A minibinder against an EthD domain-containing protein

The target was an EthD domain-containing protein with the sequence: MAKIVRITFLLRKCDDITWSEEHPKIWLSVPIVKQNLVKYSQFHADKKLDLSGTGMPPVAPFDGAAIMWAKSLADLHAIFSDPEYNRIVVPDEEKFLKRAEAVPIIGWDEVKFVKEGLLEGAE

The starting minibinder had the sequence: SLSDYSLEEIMELGYAYLISAIFTGKPPDEAILESFAEALRRAMENAPPDEKEEGEELLRFLEEALEEVRQ

The predicted pose of the binder on its target:
């Protein structure tokens, strides 16, 4: 096992509170999800941080990201192919996510510095 | 061109493609699925037995996706 892979799905969505507070309960309840994930986090774009009219490159047009780590892409594929994921999780996502507009970034992390004592609770 | 890729690279790209199709709900393209399957078969010809077994698993998923797209 050479390195932990990461998929970041950049997302467009309709309802931030449901995604933040309820979706993780549903998604993490499917056994294969906790079995195969190393880590899961949500990135929430701060919609007040709009650079329009400043002359700077625009803020990317996404509302957030689902960020998943696993031992391999095969492990992630197994999650998304699981019948329980498709039966339970996908319908919940359709309530607040524009799934067809999701854009993946796939790779791995290389940690270069972590300030001592800050990682805990930073999520 | 997939002919320049190693077995490991072909497998990673193939899984990434399948994952993206499932997650977004966009149907995969038949020609792209065929390209991955062809490249995978070629890369597996000279691979060690354990790598061949891993490749056969992905190949099965690619063939299943091909059957679905064709119907």
């Amino acid at each position: 096992m050479a390195k932990i892979v990461r998929i970041t799905f950049l997302l467009r969505k309709c309802d931030d509170i449901t995604w933040s507070e309820e979706h993780p309960k549903i998604w993490l309840s499917v056994p294969i999800v906790k079995q195969n994930l190393v880590k899961y986090s949500q990135f929430h774009a701060d919609k007040k941080l709009d650079l329009s009219g400043t002359g700077m490159p625009p803020v990317a047009p996404f509302d957030g990201a689902a960020i998943m780590w696993a031992k391999s892409l095969a492990d992630l594929h197994a999650i998304f192919s699981d019948p329980e994921y498709n039966r339970i999780v996908v319908p919940d996502e359709e309530k607040f996510l524009k799934r067809a507009e999701a854009v993946p970034i796939i790779g791995w992390d290389e940690v270069k510095f972590v300030k001592e004592g800050l990682l805990e609770g930073a999520e | 061109s997939l002919s320049d890729y190693s077995l490991e690279e072909i497998m990673e790209l193939g899984y990434a493609y399948l994952i993206s199709a499932i997650f977004t709900g966009k149907p995969p393209d038949e020609a792209i699925l065929e390209s991955f399957a062809e490249a995978l078969r070629r890369a597996m010809e000279n691979a060690p037995p354990d790598e061949k077994e891993e490749g056969e698993e992905l190949l099965r998923f690619l063939e299943e996706a091909l059957e679905e797209v064709r119907q």

Binding was never measured; all structures and outcomes described here are computed predictions.

The first trial changed glutamate 12 to lysine in the binder's first helix, where the glutamate had only grazed target Leu73. With this mutation applied, predicted binding was maintained, and the starting design remained the parent sequence. Lys12 rested against Leu73, probably through its hydrocarbon stem, but neither this contact nor the reversed charge brought a clear benefit.

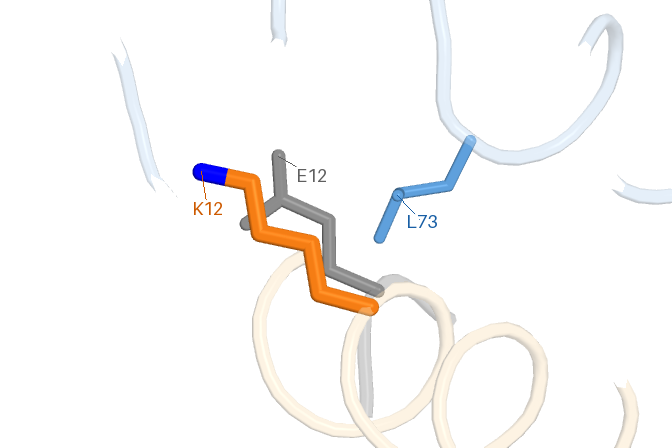
Glutamate 12 to lysine is shown near target Leu73, with the old side chain in gray, the new one in orange and the target residue in blue. Throughout, dashed lines are the polar contacts of just the one model drawn; some don't hold up in repeat predictions, and the text doesn't count them.

The second trial changed tyrosine 15 to alanine in the same helix. The tyrosine had lain against target Leu73, Ala74 and His77. After the mutation, predicted affinity was far lower, and the parent sequence was kept. The variant could not be placed reliably on the target. A methyl group presumably could not cover the surface that the aromatic ring had buried.

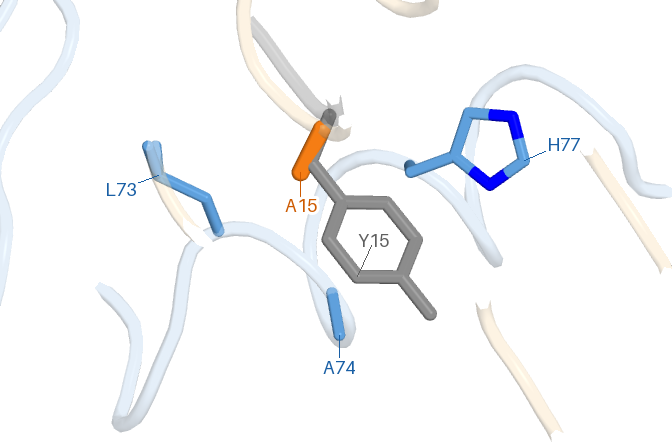
Tyrosine 15 to alanine is shown with target Leu73, Ala74 and His77.

The third trial changed isoleucine 19 to leucine and phenylalanine 23 to histidine, further along that helix. Ile19 had nestled among target Ile7, Phe9, Leu73, Leu76, His77 and Phe80. Phe23 had touched target Phe9, Leu11, Phe80 and Ala102 and made a backbone hydrogen bond to Arg99. The pair pushed predicted binding sharply downward and was discarded. No dependable complex emerged. Altered branching or a more polar ring could each have disturbed this largely hydrophobic patch.

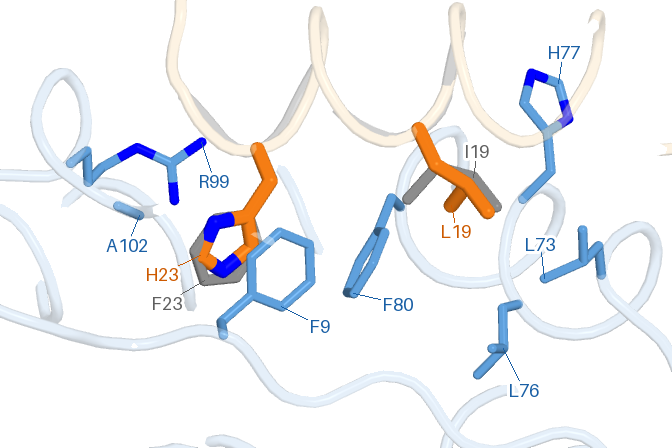
Isoleucine 19 to leucine and phenylalanine 23 to histidine are shown among target residues including Phe9, Leu76, Phe80 and Arg99.

The fourth trial changed tyrosine 15 to lysine and isoleucine 22 to valine. Tyr15 had covered target Leu73, Ala74 and His77, while Ile22, also in the first helix, had met target Phe80 and made a backbone hydrogen bond to Arg99. The double substitution greatly reduced modelled affinity and was dropped. The binding arrangement became uncertain. Loss of the tyrosine ring may have sufficed, given the alanine result, although the smaller valine could have contributed.

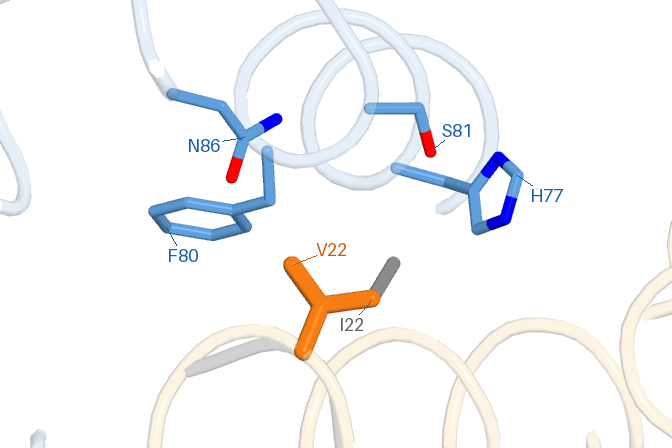
Isoleucine 22 to valine is shown with target His77, Phe80, Ser81 and Asn86.

The fifth trial changed alanine 16 to leucine, at a first-helix position that had brushed target Leu73 and Ile106. With leucine introduced, computed affinity held steady, and the parent sequence stayed. Leu16 only skimmed target Ile7 and Ile106. Binder Glu12 and Ile22 settled against target Leu73 and Ser81, respectively, while binder Ile19 lost target Ile7, so gains and losses may have cancelled.

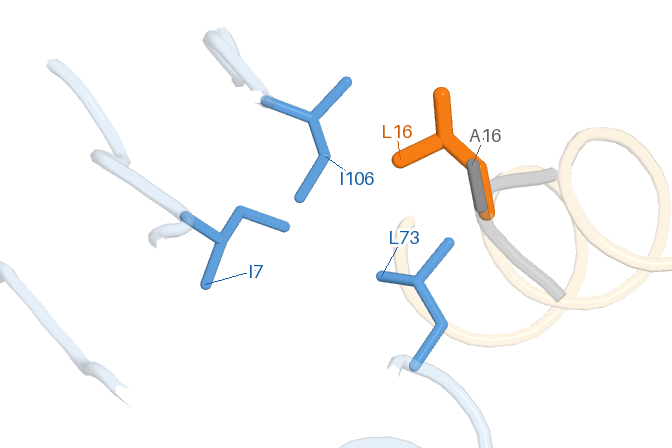
Alanine 16 to leucine is shown with target Ile7, Leu73 and Ile106.

The sixth trial changed glutamate 12 to aspartate and isoleucine 19 to arginine. Glu12 had scarcely reached target Leu73, whereas Ile19 had occupied the patch around target Phe9, Leu76 and Phe80. With both mutations, the binder was predicted to grip far worse, and neither was retained. No convincing bound structure was found. The likelier cause was arginine, whose charge is costly to bury among nonpolar groups.

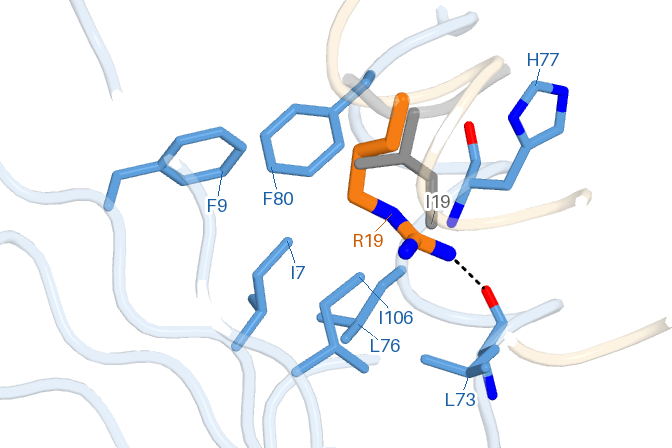
Isoleucine 19 to arginine is shown among target residues including Ile7, Phe9, Leu76 and Phe80.

The seventh trial changed serine 3 to alanine and phenylalanine 61 to asparagine. Ser3, in a loop, had made no lasting target contact; Phe61, in the third helix, had leaned on target His77. With these mutations applied, binding was expected to be maintained, and the parent sequence stood. Ala3 stayed clear and Asn61 still met His77, suggesting that this contact needed no aromatic ring.

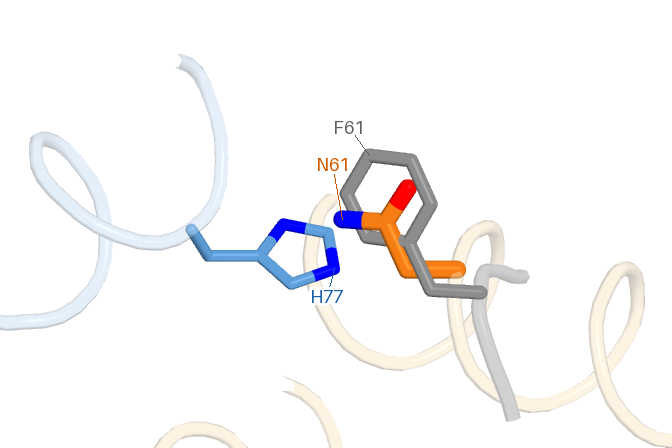
Phenylalanine 61 to asparagine is shown beside target His77.

The eighth trial changed phenylalanine 23 to asparagine and threonine 24 to aspartate, at the end of the first helix. Phe23 had sat against target Phe9, Leu11, Phe80 and Ala102, and Thr24 had lightly touched target Arg99, Ala100 and Ala102. After these mutations, predicted affinity was much lower, and both were rejected. The binder had no well-defined placement. Losing the ring's hydrophobic surface was a plausible cause, though the added charge was not tested separately.

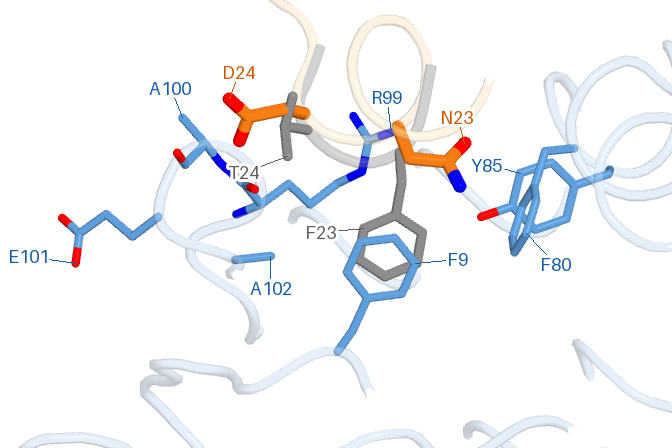
Phenylalanine 23 to asparagine and threonine 24 to aspartate are overlaid on the parent's bound position, near target Phe9, Phe80, Arg99 and Ala102.

The ninth trial changed isoleucine 22 to leucine and lysine 26 to histidine. Ile22 had engaged target Phe80 and Arg99, while Lys26, in the following loop, had no regular partner on the target. Together the mutations pushed predicted binding upward, and the variant became the parent sequence. Leu22 kept the earlier contacts and added target Ser81. His26 lay against target Ala100 and hydrogen-bonded to its backbone, and binder Thr24 gained a backbone-to-backbone hydrogen bond with the same residue. This probably secured the end of the helix, although neither mutation could be credited alone.

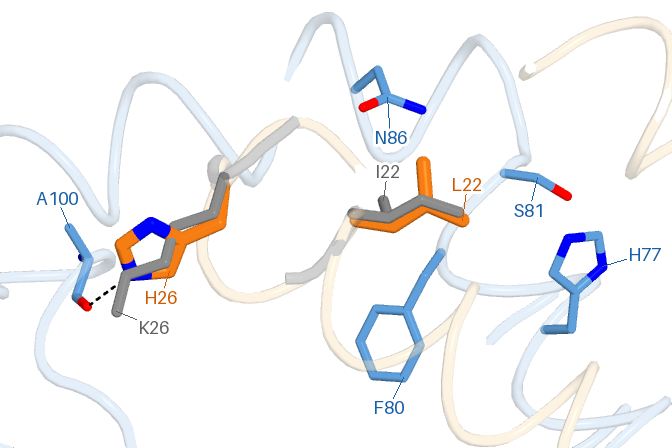
Isoleucine 22 to leucine and lysine 26 to histidine are shown with target residues including Phe80, Ser81 and Ala100.

The tenth trial changed leucine 18 to tyrosine in the first helix, where the leucine had rested on target His77. The substitution greatly reduced predicted affinity and was not kept. Tyr18 still touched His77, so the contacts did not explain the loss; the larger ring may simply have fitted poorly.

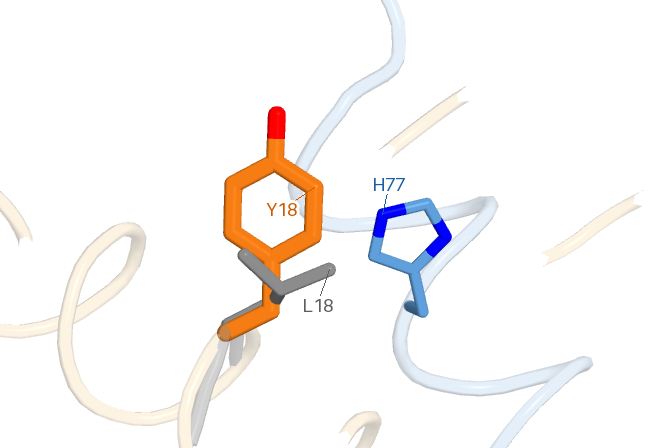
Leucine 18 to tyrosine is shown beside target His77.

The eleventh trial changed tyrosine 5 to phenylalanine in a loop and alanine 43 to glycine in the second helix. Neither residue had consistently touched the target. With the pair introduced, modelled affinity held steady, leaving the parent sequence in place. Both replacements also lay outside the interface, which probably explained the tolerance.

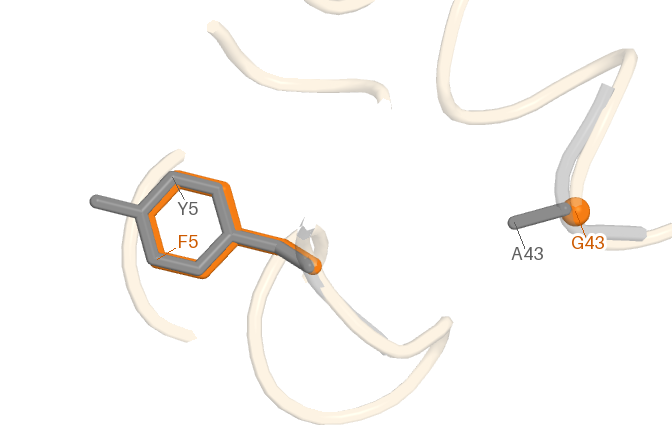
Tyrosine 5 to phenylalanine and alanine 43 to glycine are shown with no target residue near enough to draw.

The twelfth trial changed glutamate 67 to aspartate, at a third-helix position without sustained target contact. With aspartate, the binder was predicted to grip about as well, and the parent sequence was retained. The shorter side chain preserved the charge and likewise found no partner on the target.

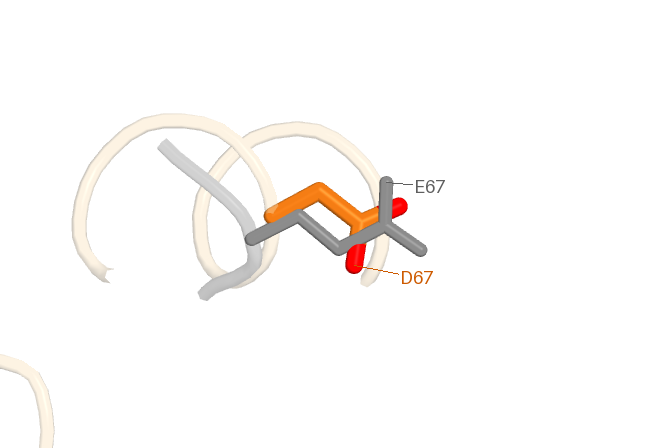
Glutamate 67 to aspartate is shown with no target residue in drawing range.

The thirteenth trial changed serine 20 to alanine in the first helix. The serine had grazed target Phe9 and Pro104. With alanine in place, predicted binding was maintained, and the mutation was not adopted. Ala20 only brushed Pro104, and binder Glu12 came to rest on target Leu73. The serine hydroxyl apparently contributed little.

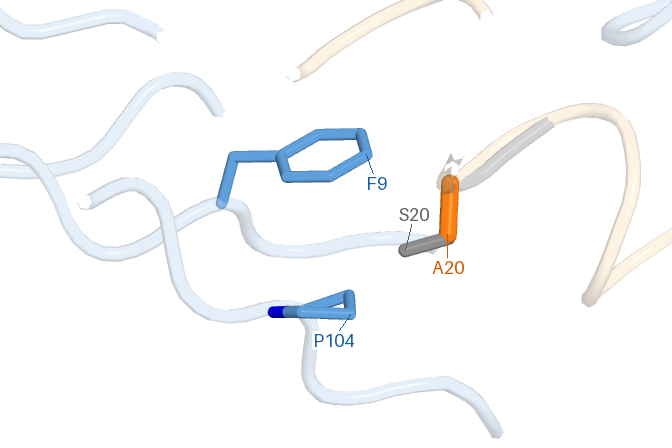
Serine 20 to alanine is shown with target Phe9 and Pro104.

The fourteenth trial changed leucine 18 to arginine and isoleucine 19 to arginine. Both residues had touched target His77, and Ile19 had also filled the adjoining hydrophobic patch. After these mutations, computed affinity was far lower, and the parent sequence was kept. No trustworthy complex was obtained. As in the sixth trial, a charge at position 19 was probably hard to accommodate, though Arg18 may have added to the loss.

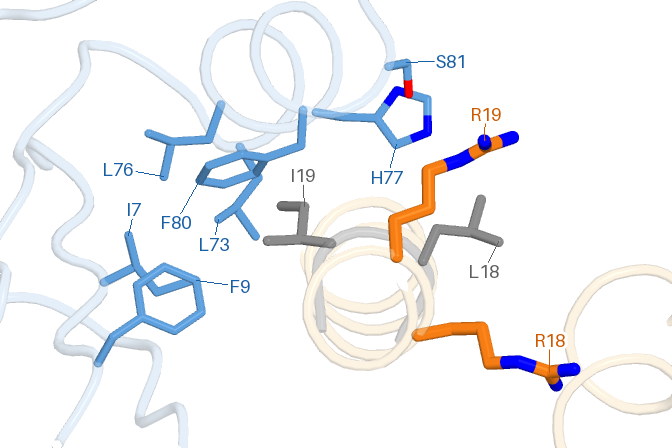
Leucine 18 to arginine and isoleucine 19 to arginine are shown among target residues including Phe9, Leu73, His77 and Phe80.

The fifteenth trial changed glutamate 12 to methionine and phenylalanine 23 to tryptophan. Glu12 had skimmed target Leu73, and Phe23 had fitted among target Phe9, Leu11, Phe80 and Ala102. The pair pushed predicted binding downward and was set aside. Met12 remained marginal. Trp23 kept the old contacts, pressed on target Leu97 and Arg99, and hydrogen-bonded to target Tyr85. However, binder Ile19 lost target Phe9, and binder Leu22 and Thr24 lost their backbone hydrogen bonds to target Arg99 and Ala100, respectively. Although not tested alone, the bulkier ring probably gained its contacts at its neighbors' expense.

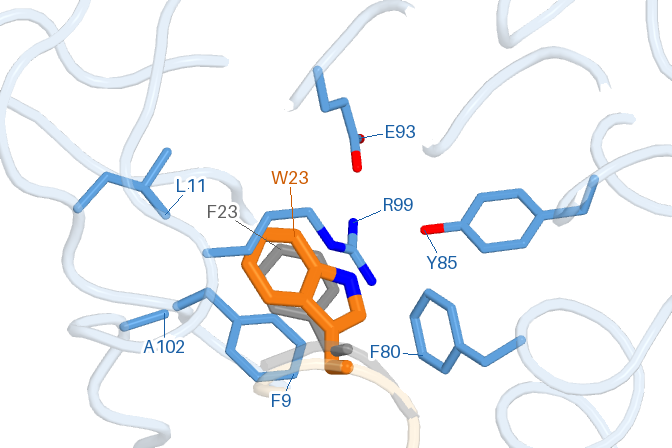
Phenylalanine 23 to tryptophan is shown among target residues including Phe9, Leu11, Phe80, Tyr85 and Arg99.

The sixteenth trial changed serine 20 to threonine, where the serine had made only glancing contact with target Phe9 and Pro104. The substitution enhanced predicted affinity and entered the parent sequence. Thr20 sat against Pro104, and binder Glu12 against target Leu73. Because the Glu12 contact had also appeared with alanine 20 without benefit, the gain more likely came from threonine's extra methyl group reaching the proline ring.

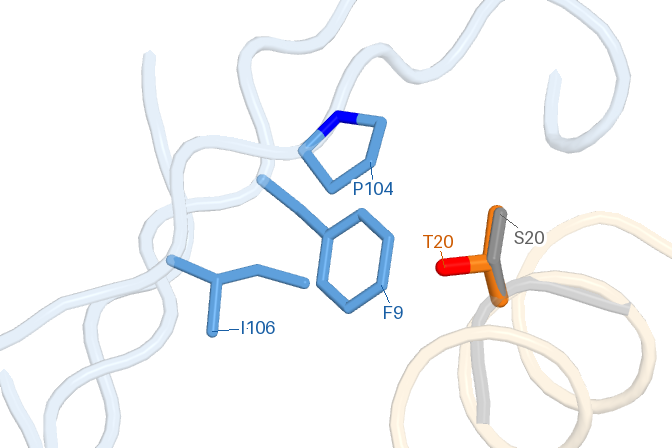
Serine 20 to threonine is shown with target Phe9, Pro104 and Ile106.

The seventeenth trial changed glycine 14 to alanine, at a first-helix position with no persistent target contact. With alanine introduced, expected affinity held steady, and the parent sequence was unchanged. Ala14 did not engage the target either, and alanine's greater preference for helices brought no evident advantage.

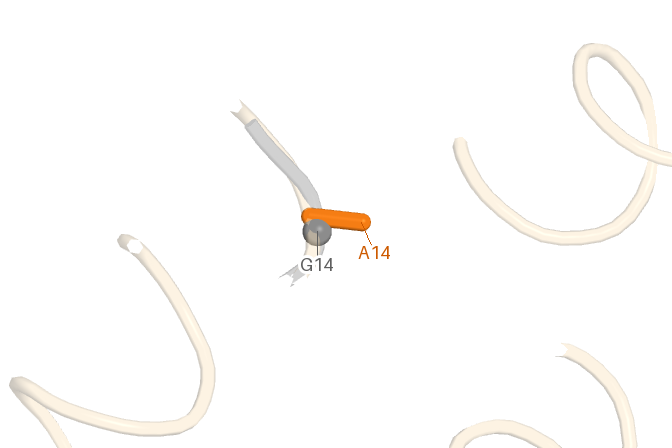
Glycine 14 to alanine is shown with no target residue close enough to include.

The eighteenth trial changed alanine 37 to glutamine and phenylalanine 61 to asparagine. Ala37, in the second helix, had lain outside the interface, while Phe61 had touched target His77. With these mutations, the binder was modelled as gripping about the same, and neither was carried forward. Gln37 made no lasting target contact and Asn61 still met His77, again suggesting that the ring was dispensable.

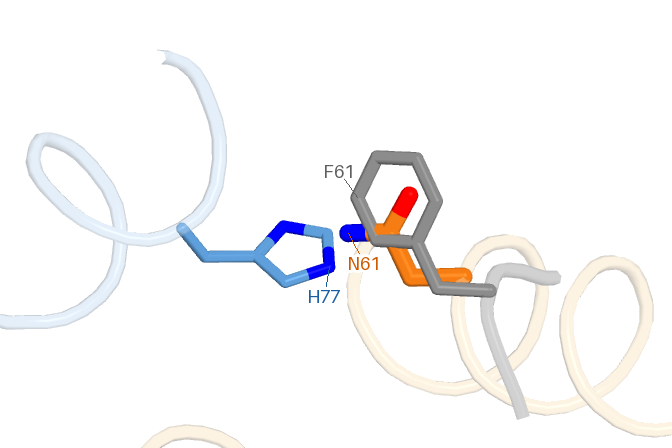
Phenylalanine 61 to asparagine is shown next to target His77.

The best design combined isoleucine 22 to leucine, lysine 26 to histidine and serine 20 to threonine. It was predicted to bind far better than the starting design, and its interface was modelled with confidence. Its sequence was: SLSDYSLEEIMELGYAYLITALFTGHPPDEAILESFAEALRRAMENAPPDEKEEGEELLRFLEEALEEVRQ

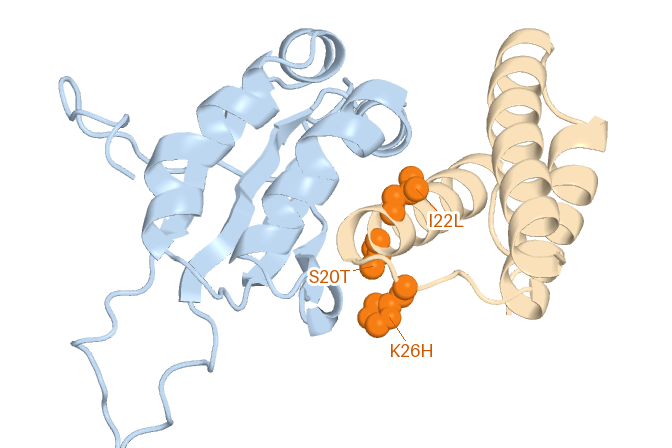
The whole final complex is shown with the target in pale blue, the binder in pale orange and the side chains that differ from the start as orange spheres.

For this target, the predictions favored a helix presenting closely fitted, mostly hydrophobic side chains. Binder Tyr15 supplied a ring over target Leu73, Ala74 and His77, and binder Leu18 an aliphatic contact with His77. Binder Ile19 and Phe23 supplied a branched chain and a nonpolar ring to the patch around target Phe9 and Phe80. At the edges, the predictions favored a small branched threonine at position 20 against target Pro104, and binder Leu22 together with His26, which added contact with target Ser81 and hydrogen bonding to the backbone of target Ala100. Binder positions 12, 16 and 61 tolerated substitution without gain, as did the positions changed outside the interface in otherwise neutral trials. The predictions argued against removing the ring at 15 or placing tyrosine at 18 and, on the evidence of paired mutations only, against arginine at 19 and a polar or oversized side chain at 23.